Scientist: The target is a bacterial glutathione S-transferase, with this sequence: MITLYGFGKGMGTLDPSPFVLKTHTYLRLAKLEYQVVNRIGNLQKAPKGKLPFADIDGKRIADSSFIIEYLTDHYQITLDDWLTEEQKALAFLVSKALEEHFYWCLVWMRWVDPAGWEQISRVFFGGLPFPLRALVPLVARSGVVKASKSQGIGRHNRDEILKIAEKTLRYLSVFLADKAYMMGDKPCSLDATGYGFLAQTILTEFDSDVCEMARQHENLVAYCRRMQEEFFPE

The starting minibinder is: ETIEELENEFKSEEFLNFMRYYFRIEDGGGFDQEDLDLFFFFLYFFDNTDEEKLFYLKKFKIFYEEAKRRLN

Co-folded model of the target and the binder:
């Protein structure tokens, strides 16, 4: 009895939100059956004003990390039990580099960079009736730009942001090396974050210099293809 | 006009009924509360100043007044 609330399929992945896609990926790695409710209106119902949130046996939980922690405890998931304590620590640190820093490079490429903004506005808001189709994107973009400046990424110029993205992708490629999954020859919960964020640059139909940078790393491309074929066959 | 006055206007049944009628005629679709709620969600979810909120509310007001003029 798991219902995941997301935006819905778009731009070449099952969900254009890396946190929603991360949660999809975890559910599939854990072999949990679930259903999905996809619509932009889910934002108005979200306990924290963000997607994803999930209903799990009558309990509503927001935030992808808290959803995953709850699922792991509630269903006694053993996905990470083969990891050493050192490996768990490393997986946590790598996940934070993606979720708390690289994420903001994705926000910038989509909402701030003009070429990306044209694409995002069409995908998320193109179905609204006029004048909301014009007004809602302006309000949302203004808010995202402010949030990016408050976080810090939005205080950097374009070249500096691209340097942060390049460095993250380069060291993630080094970290993956020739492994089948992020921590070895078996998947773990880090692969939910890994796929959730990398797919948004490598498998997306979205055009950006950040996406082109990601695709230069052959092992990251192969990783995303392998994860998609194995866990997202539809 | 103040933010409160504009917000009260956009929550009124007069406004909502007009917008549903307008979109039925002009767009062939619908205007519903969920679409309007999304506008207010973004207006208040972010740290907008009163000046910024007023700017967006006034833009919506201009459309509403023009739409009324066109149909009357």
């Amino acid at each position: 009895m798991i219902t995941l609330y997301g935006f819905g399929k778009g731009m070449g992945t099952l969900d254009p939100s890396p946190f929603v896609l991360k949660t999809h990926t975890y559910l599939r790695l854990a072999k949990l059956e679930y259903q999905v409710v996809n619509r932009i209106g889910n934002l108005q119902k979200a306990p924290k004003g963000k997607l994803p949130f999930a209903d799990i046996d009558g309990k509503r939980i927001a935030d992808s990390s808290f959803i995953i922690e709850y699922l792991t405890d509630h269903y006694q998931i053993t996905l990470d039990d083969w990891l050493t304590e050192e490996q768990k620590a490393l997986a946590f640190l790598v996940s934070k580099a993606l979720e708390e820093h690289f994420y903001w490079c994705l926000v910038w490429m989509r909402w701030v960079d003009p070429a990306g903004w044209e694409q995002i506005s069409r995908v998320f808001f193109g179905g609204l009736p006029f004048p909301l189709r014009a007004l809602v994107p302006l309000v949302a973009r203004s808010g995202v730009v402010k949030a990016s400046k408050s976080q810090g990424i939005g205080r950097h110029n374009r070249d500096e942001i691209l340097k942060i993205a390049e460095k993250t992708l380069r060291y993630l490629s080094v970290f993956l090396a020739d492994k089948a999954y992020m921590m070895g020859d078996k998947p773990c919960s880090l692969d939910a974050t890994g796929y959730g964020f990398l797919a948004q640059t490598i498998l997306t139909e979205f055009d950006s210099d950040v996406c082109e940078m990601a695709r230069q790393h052959e092992n990251l491309v192969a990783y995303c293809r392998r994860m998609q074929e194995e866990f997202f066959p539809e | 006009e103040t933010i409160e006055e504009l917000e009260n206007e956009f929550k009124s049944e007069e406004f909502l009924n007009f917008m549903r009628y307008y979109f039925r005629i002009e767009d062939g679709g619908g205007f519903d509360q969920e679409d309007l709620d999304l506008f207010f969600f973004f207006l208040y979810f972010f740290d907008n100043t009163d000046e910024e909120k007023l700017f967006y509310l006034k833009k919506f007001k201009i459309f509403y007044e023009e739409a009324k003029r066109r149909l009357n």

Colleague: Every structure and outcome here comes from computation, and none from measurement.

Scientist: The first candidate has Tyr56→Leu in the binder's fourth helix. How does it fare?

Colleague: It is a far poorer predicted binder, so the starting design remains the incumbent. Tyr56 rests against target Leu138 and Val139. Leucine keeps Val139 but trades Leu138 for Leu135, and binder Phe39 also loses Val139. A short, branched chain may cover this hydrophobic surface less well than a ring.

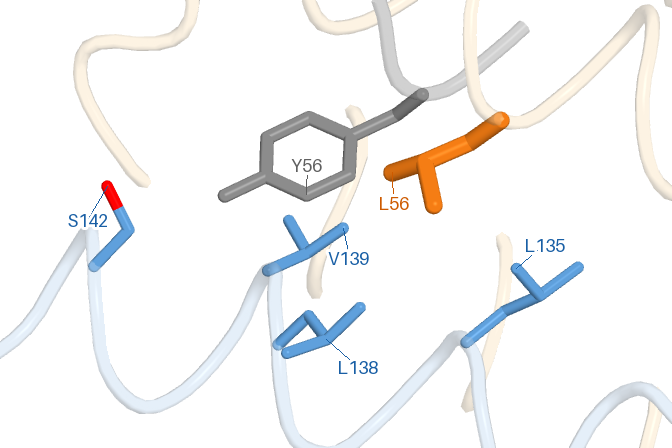
Tyr56→Leu near target Leu135, Leu138, Val139 and Ser142, with the old side chain gray, the new one orange and the target's residues blue. In every panel, a dashed line is a polar contact in that particular model; the text goes by what most predictions agree on, which may be fewer bonds.

Scientist: What about Phe23→Glu, in the second helix?

Colleague: That is predicted to bind more tightly and becomes the incumbent. Like phenylalanine, glutamate lies against the target's loop at Pro129 and Phe130, but it adds a hydrogen bond to the Phe130 backbone. An exposed backbone may welcome a flexible, polar partner.

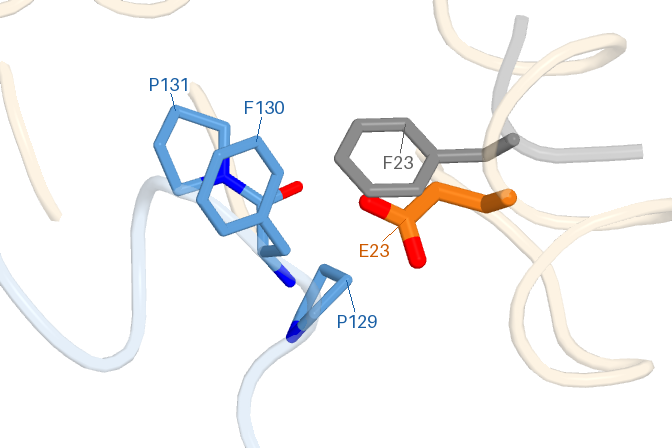
Phe23→Glu beside target Pro129, Phe130 and Pro131.

Scientist: And Glu23→Val at the same position?

Colleague: Predicted binding is about level, and Glu23 stays. Valine touches only target Pro129, but binder Asp27 takes over the hydrogen bond to the Phe130 backbone and forms a salt bridge with target Arg133. The neighbor may be compensating.

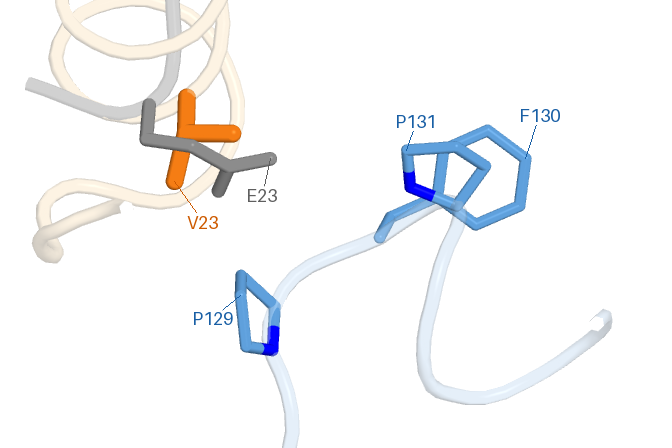
Glu23→Val with target Pro129, Phe130 and Pro131.

Scientist: How does Glu23→Tyr compare?

Colleague: It is predicted to be harmful and is dropped. Tyrosine keeps glutamate's contacts with target Pro129 and Phe130, hydrogen bond included, so contacts don't explain the loss. Since phenylalanine also trails glutamate, a bulky ring may fit poorly here.

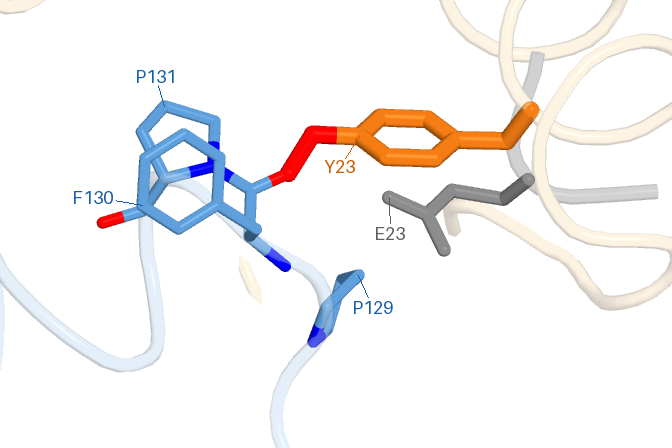
Glu23→Tyr next to target Pro129, Phe130 and Pro131.

Scientist: The next candidate combines Phe31→Tyr, Tyr56→Trp and Phe63→Gly.

Colleague: Together they give a poorer predicted binder, and none is kept. Binder loop residue 31 lets go of target Pro129 and Leu132. Trp56 still meets Leu138 and Val139 but lacks the hydrogen bond that the incumbent's Tyr56 makes to Ser142. Gly63, with no side chain, largely gives up Phe130, Pro131 and Leu135, although binder Glu66, Ala67 and Arg70 now meet Phe130. Any of these changes could be responsible.

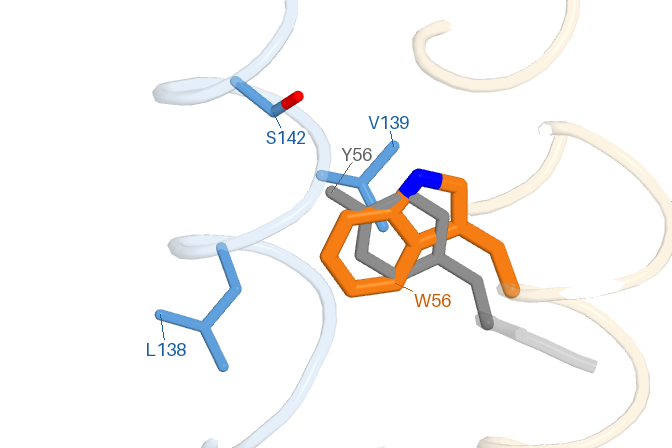
Tyr56→Trp beside target Leu138, Val139 and Ser142.

Scientist: What does Phe41→Trp do in the third helix?

Colleague: It is predicted to be harmless, with no gain, so Phe41 remains. Both rings lie against target Leu43 and Gly49, and tryptophan loses Gln44. There seems to be room for a larger ring but no reward for it.

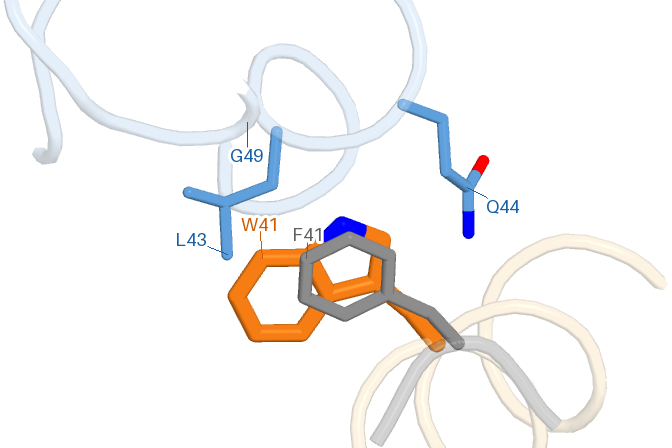
Phe41→Trp with target Leu43, Gln44 and Gly49.

Scientist: Now Asp27→Tyr, Phe42→Leu and Asn48→Phe together?

Colleague: This is a better predicted binder, and all three carry forward. Asp27 only grazes target Arg133, whereas Tyr27 settles against Phe130. Leu42 keeps Ala140 but gives up the old ring's contacts with Phe125, Val136 and Val139. In the loop after the binder's third helix, Phe48 swaps asparagine's hydrogen bond to target Lys146 for contact with Val139, Ser142 and Gly143. The new rings may bury enough surface to outweigh the losses, but no replacement can be credited alone.

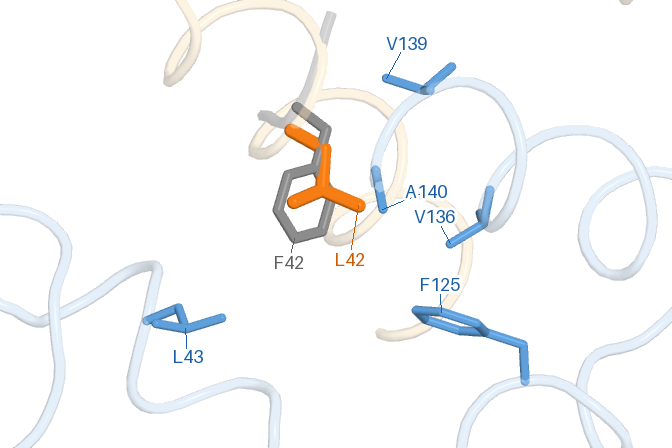
Phe42→Leu among target Leu43, Phe125, Val136, Val139 and Ala140.

Scientist: What happens with Glu23→Phe, Phe45→His and Phe60→Leu?

Colleague: The candidate is predicted to bind more weakly, and the incumbent stands. Phe23 retains target Pro129 but loses Phe130 and the hydrogen bond. His45 keeps Gly49 but not Lys50, and Leu60 keeps Leu135 but not Pro131 or Leu132. Binder Tyr27 and Phe31 also slip off this stretch of the target. Coverage around Phe130 thins, though the blame can't be divided.

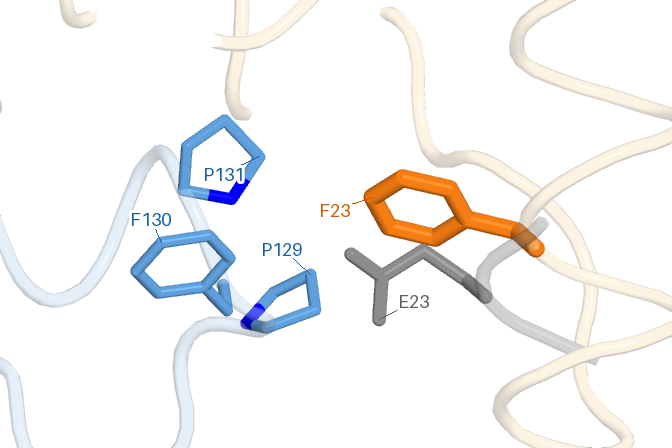
Glu23→Phe near target Pro129, Phe130 and Pro131.

Scientist: And Glu34→Met, Asp37→Asn and Phe63→Leu?

Colleague: Predicted binding hardly moves, so these are left behind. Met34 still touches target Gly41 but cannot make glutamate's hydrogen bond to its backbone, and Asn37 eases away from Gln44. Leu63 preserves the contacts with Phe130, Pro131 and Leu135. Elsewhere, binder Met19 gains target Phe130 and binder Leu36 gains Leu132, while binder Leu42 loses Ala140. Gains and losses may cancel.

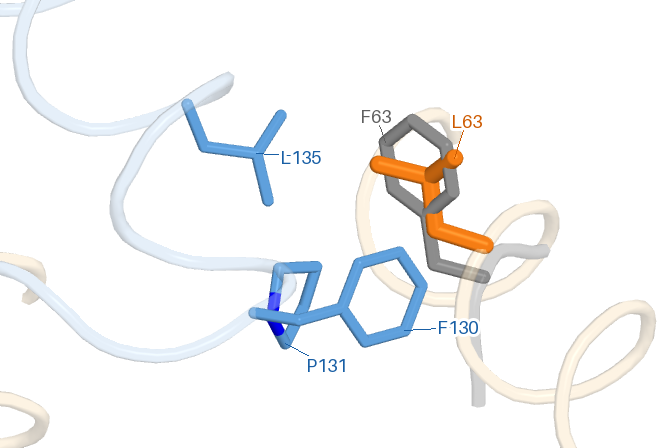
Phe63→Leu against target Phe130, Pro131 and Leu135.

Scientist: What about Tyr56→Met?

Colleague: It is predicted to be very harmful, and Tyr56 stays. The complex has no reliable modelled arrangement, so methionine's contacts can't be described. Tyrosine offers a ring to target Leu138 and Val139 and a hydroxyl to Ser142. Leucine and methionine have neither, which suggests that hydrophobicity alone is not enough.

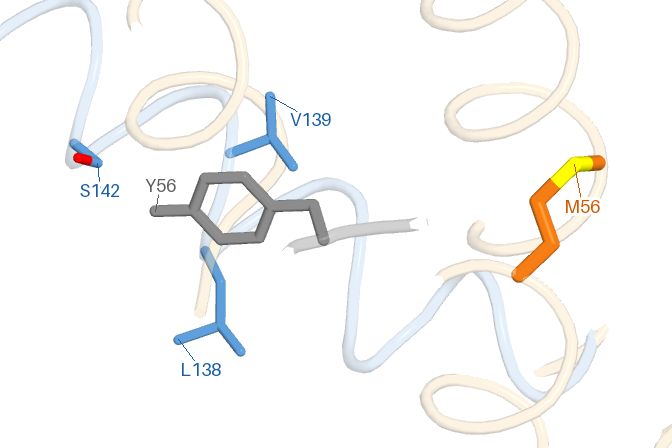
Tyr56→Met, with the variant laid onto the earlier design's pose, beside target Leu138, Val139 and Ser142.

Scientist: How does Asp35→Glu fare in the third helix?

Colleague: The replacement is predicted to be neutral and isn't adopted. Both acids touch target Leu128 and Pro129, so the extra length finds no new partner. Binder Leu43 picks up target Val139, to no evident benefit.

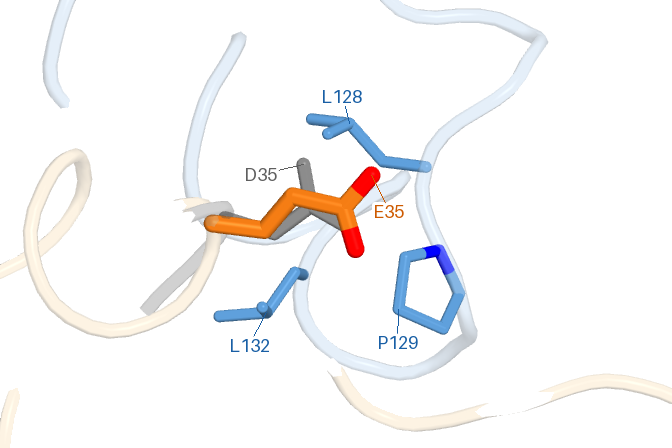
Asp35→Glu with target Leu128, Pro129 and Leu132.

Scientist: And Phe63→Gln, in the fourth helix?

Colleague: It is neither a better nor a poorer predicted binder, and Phe63 remains. Glutamine keeps target Pro131 but releases Phe130 and Leu135. Among other shifts, binder Met19 reaches Phe130, and binder Glu23 trades its packing there for a salt bridge with Arg133. The ring seems dispensable, perhaps because neighbors adjust.

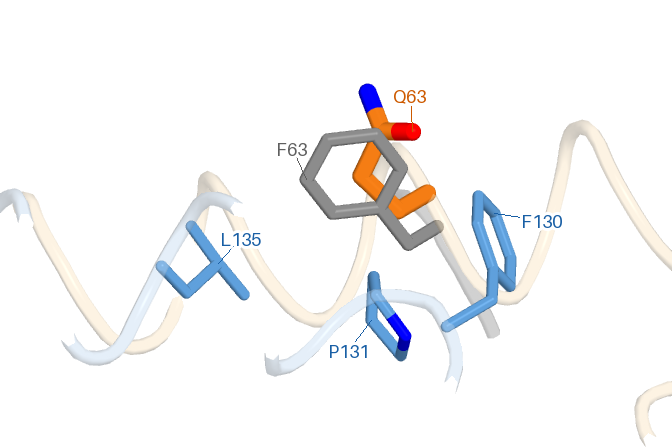
Phe63→Gln near target Phe130, Pro131 and Leu135.

Scientist: What comes of Phe46→Arg, in the loop after the third helix?

Colleague: Weaker binding is predicted, so it is set aside. Phe46 lies on target Gly143 and Val144, which arginine only brushes, and binder Phe45 loses target Lys50. Glycine leaves a flat spot on the target's helix, which probably suits a ring better than a flexible, charged chain.

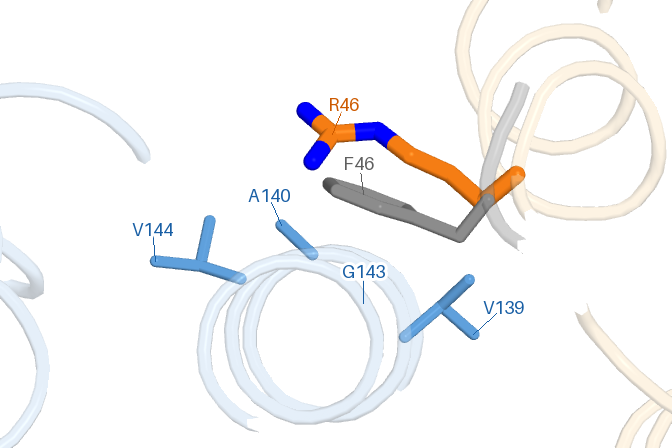
Phe46→Arg beside target Val139, Ala140, Gly143 and Val144.

Scientist: Next is Glu34→Leu, in the third helix.

Colleague: Predicted binding is essentially unchanged, and Glu34 is retained. Leucine gives up both the contact and the backbone hydrogen bond with target Gly41 and only skims Gln44, while binder Leu42 loses Ala140. That hydrogen bond apparently adds little, perhaps because water can substitute for it.

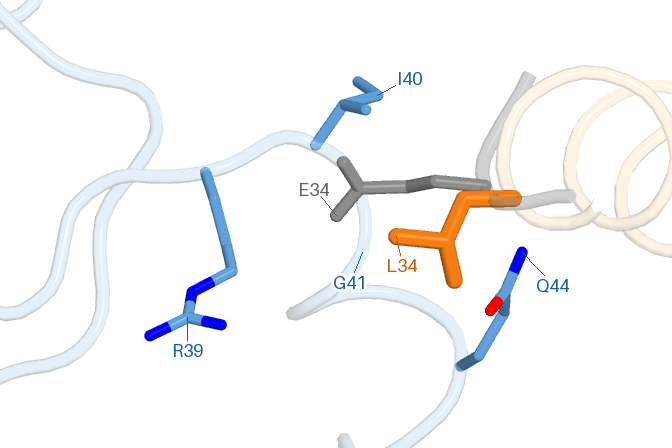
Glu34→Leu near target Arg39, Ile40, Gly41 and Gln44.

Scientist: What about Glu23→Asp, Tyr27→Met and Asp47→Glu?

Colleague: That makes a poorer predicted binder, and the incumbent holds. The shorter Asp23 loses target Phe130, hydrogen bond included, and scarcely reaches Pro129. Met27 leaves Phe130 too, just grazing Arg133. Glu47 keeps the backbone hydrogen bond to target Lys146, which needs no particular side chain. Retreat from Phe130 is the likely cause, though no replacement is isolated.

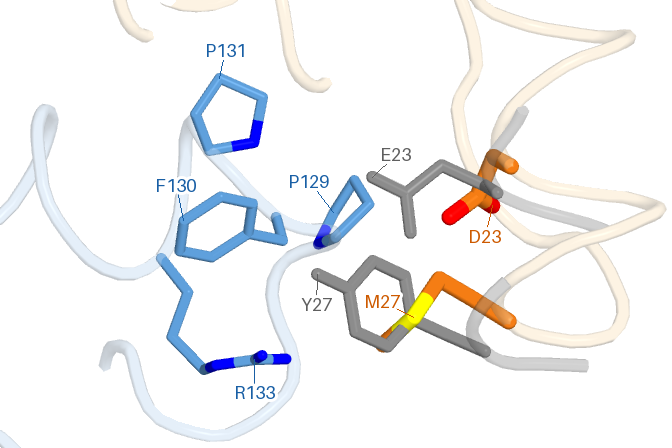
Glu23→Asp and Tyr27→Met with target Pro129, Phe130, Pro131 and Arg133.

Scientist: And Gly30→Ile, in the loop after the second helix?

Colleague: It is predicted to be helpful, and this candidate becomes the incumbent. Like glycine, isoleucine hardly meets target Pro129, so direct contact doesn't explain it. Elsewhere, binder Met19 gains target Phe130 and Pro131, and binder Leu36 gains Leu132, while binder Glu23 stops packing against Phe130. Replacing a flexible glycine may steady the loop and reposition nearby side chains.

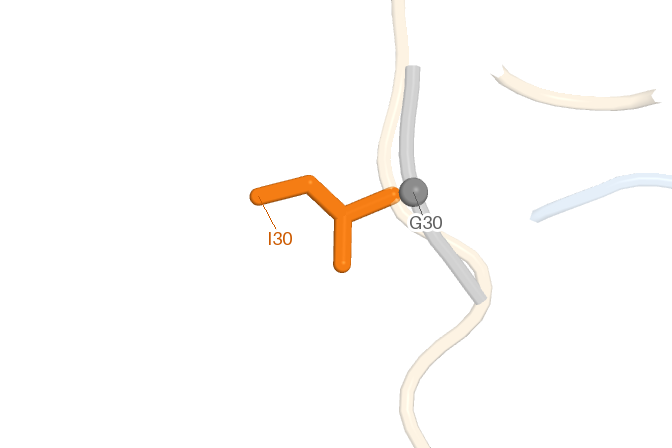
Gly30→Ile, with no target residue close enough to be drawn.

Scientist: What does Met19→Lys do in the second helix?

Colleague: It is predicted to bind far more weakly, so Met19 stays. Methionine nestles against target Phe130 and Pro131, while lysine finds no lasting partner. Binder Glu23 loses Pro129 and its hydrogen bond, and binder Leu36 loses Leu132, although binder Tyr22 now bonds to the Phe130 backbone. Burying a charge on this nonpolar patch is probably too costly.

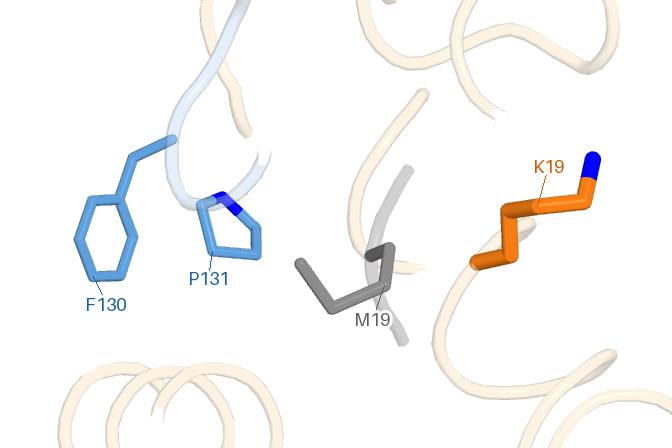
Met19→Lys beside target Phe130 and Pro131.

Scientist: And Asp35→Asn?

Colleague: The prediction is for about the same binding, and Asp35 is kept. Asparagine touches target Leu128 and Pro129 just as aspartate does, though binder Leu36 loses target Leu132. With glutamate also tolerated, neither charge nor exact length seems to matter much here.

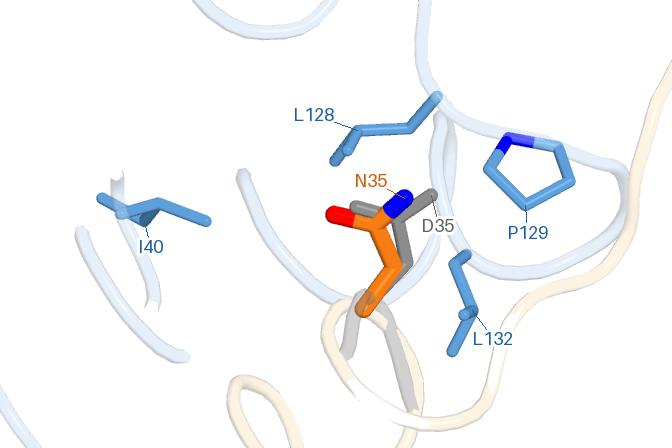
Asp35→Asn with target Ile40, Leu128, Pro129 and Leu132.

Scientist: Which design is best overall?

Colleague: The incumbent carrying Phe23→Glu, Asp27→Tyr, Gly30→Ile, Phe42→Leu and Asn48→Phe. It is a far better predicted binder than the start, with a confidently modelled interface. Its sequence is: ETIEELENEFKSEEFLNFMRYYERIEYGGIFDQEDLDLFFFLLYFFDFTDEEKLFYLKKFKIFYEEAKRRLN

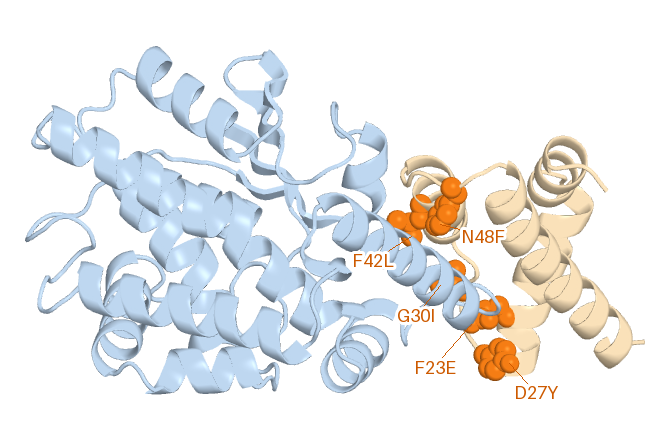
The whole final complex, with the target pale blue, the binder pale orange and the side chains that differ from the start as orange spheres.

Scientist: So what does this target want from a binder?

Colleague: The predictions favor broad hydrophobic coverage from the target's Pro129–Phe130–Pro131 loop along the helix that follows. At the loop, they favor nonpolar methionine at binder position 19 and glutamate at 23, which reaches the Phe130 backbone, though valine does about as well there. Along the helix, they favor tyrosine at 56, facing Leu138, Val139 and Ser142, and phenylalanine at 46, over Gly143 and Val144. Binder Phe31, Phe39 and Phe60 add nonpolar contact around target Leu132, though their separate contributions are untested.

Tyr27, Leu42 and Phe48 are favored as a set, and isoleucine beats glycine at 30, apparently indirectly. Binder positions 34, 35, 41 and 63 tolerate the single replacements tried. The predictions argue against leucine or methionine at 56, an aromatic ring at 23, and a positive charge at 19 or 46, where the target presents a nonpolar surface.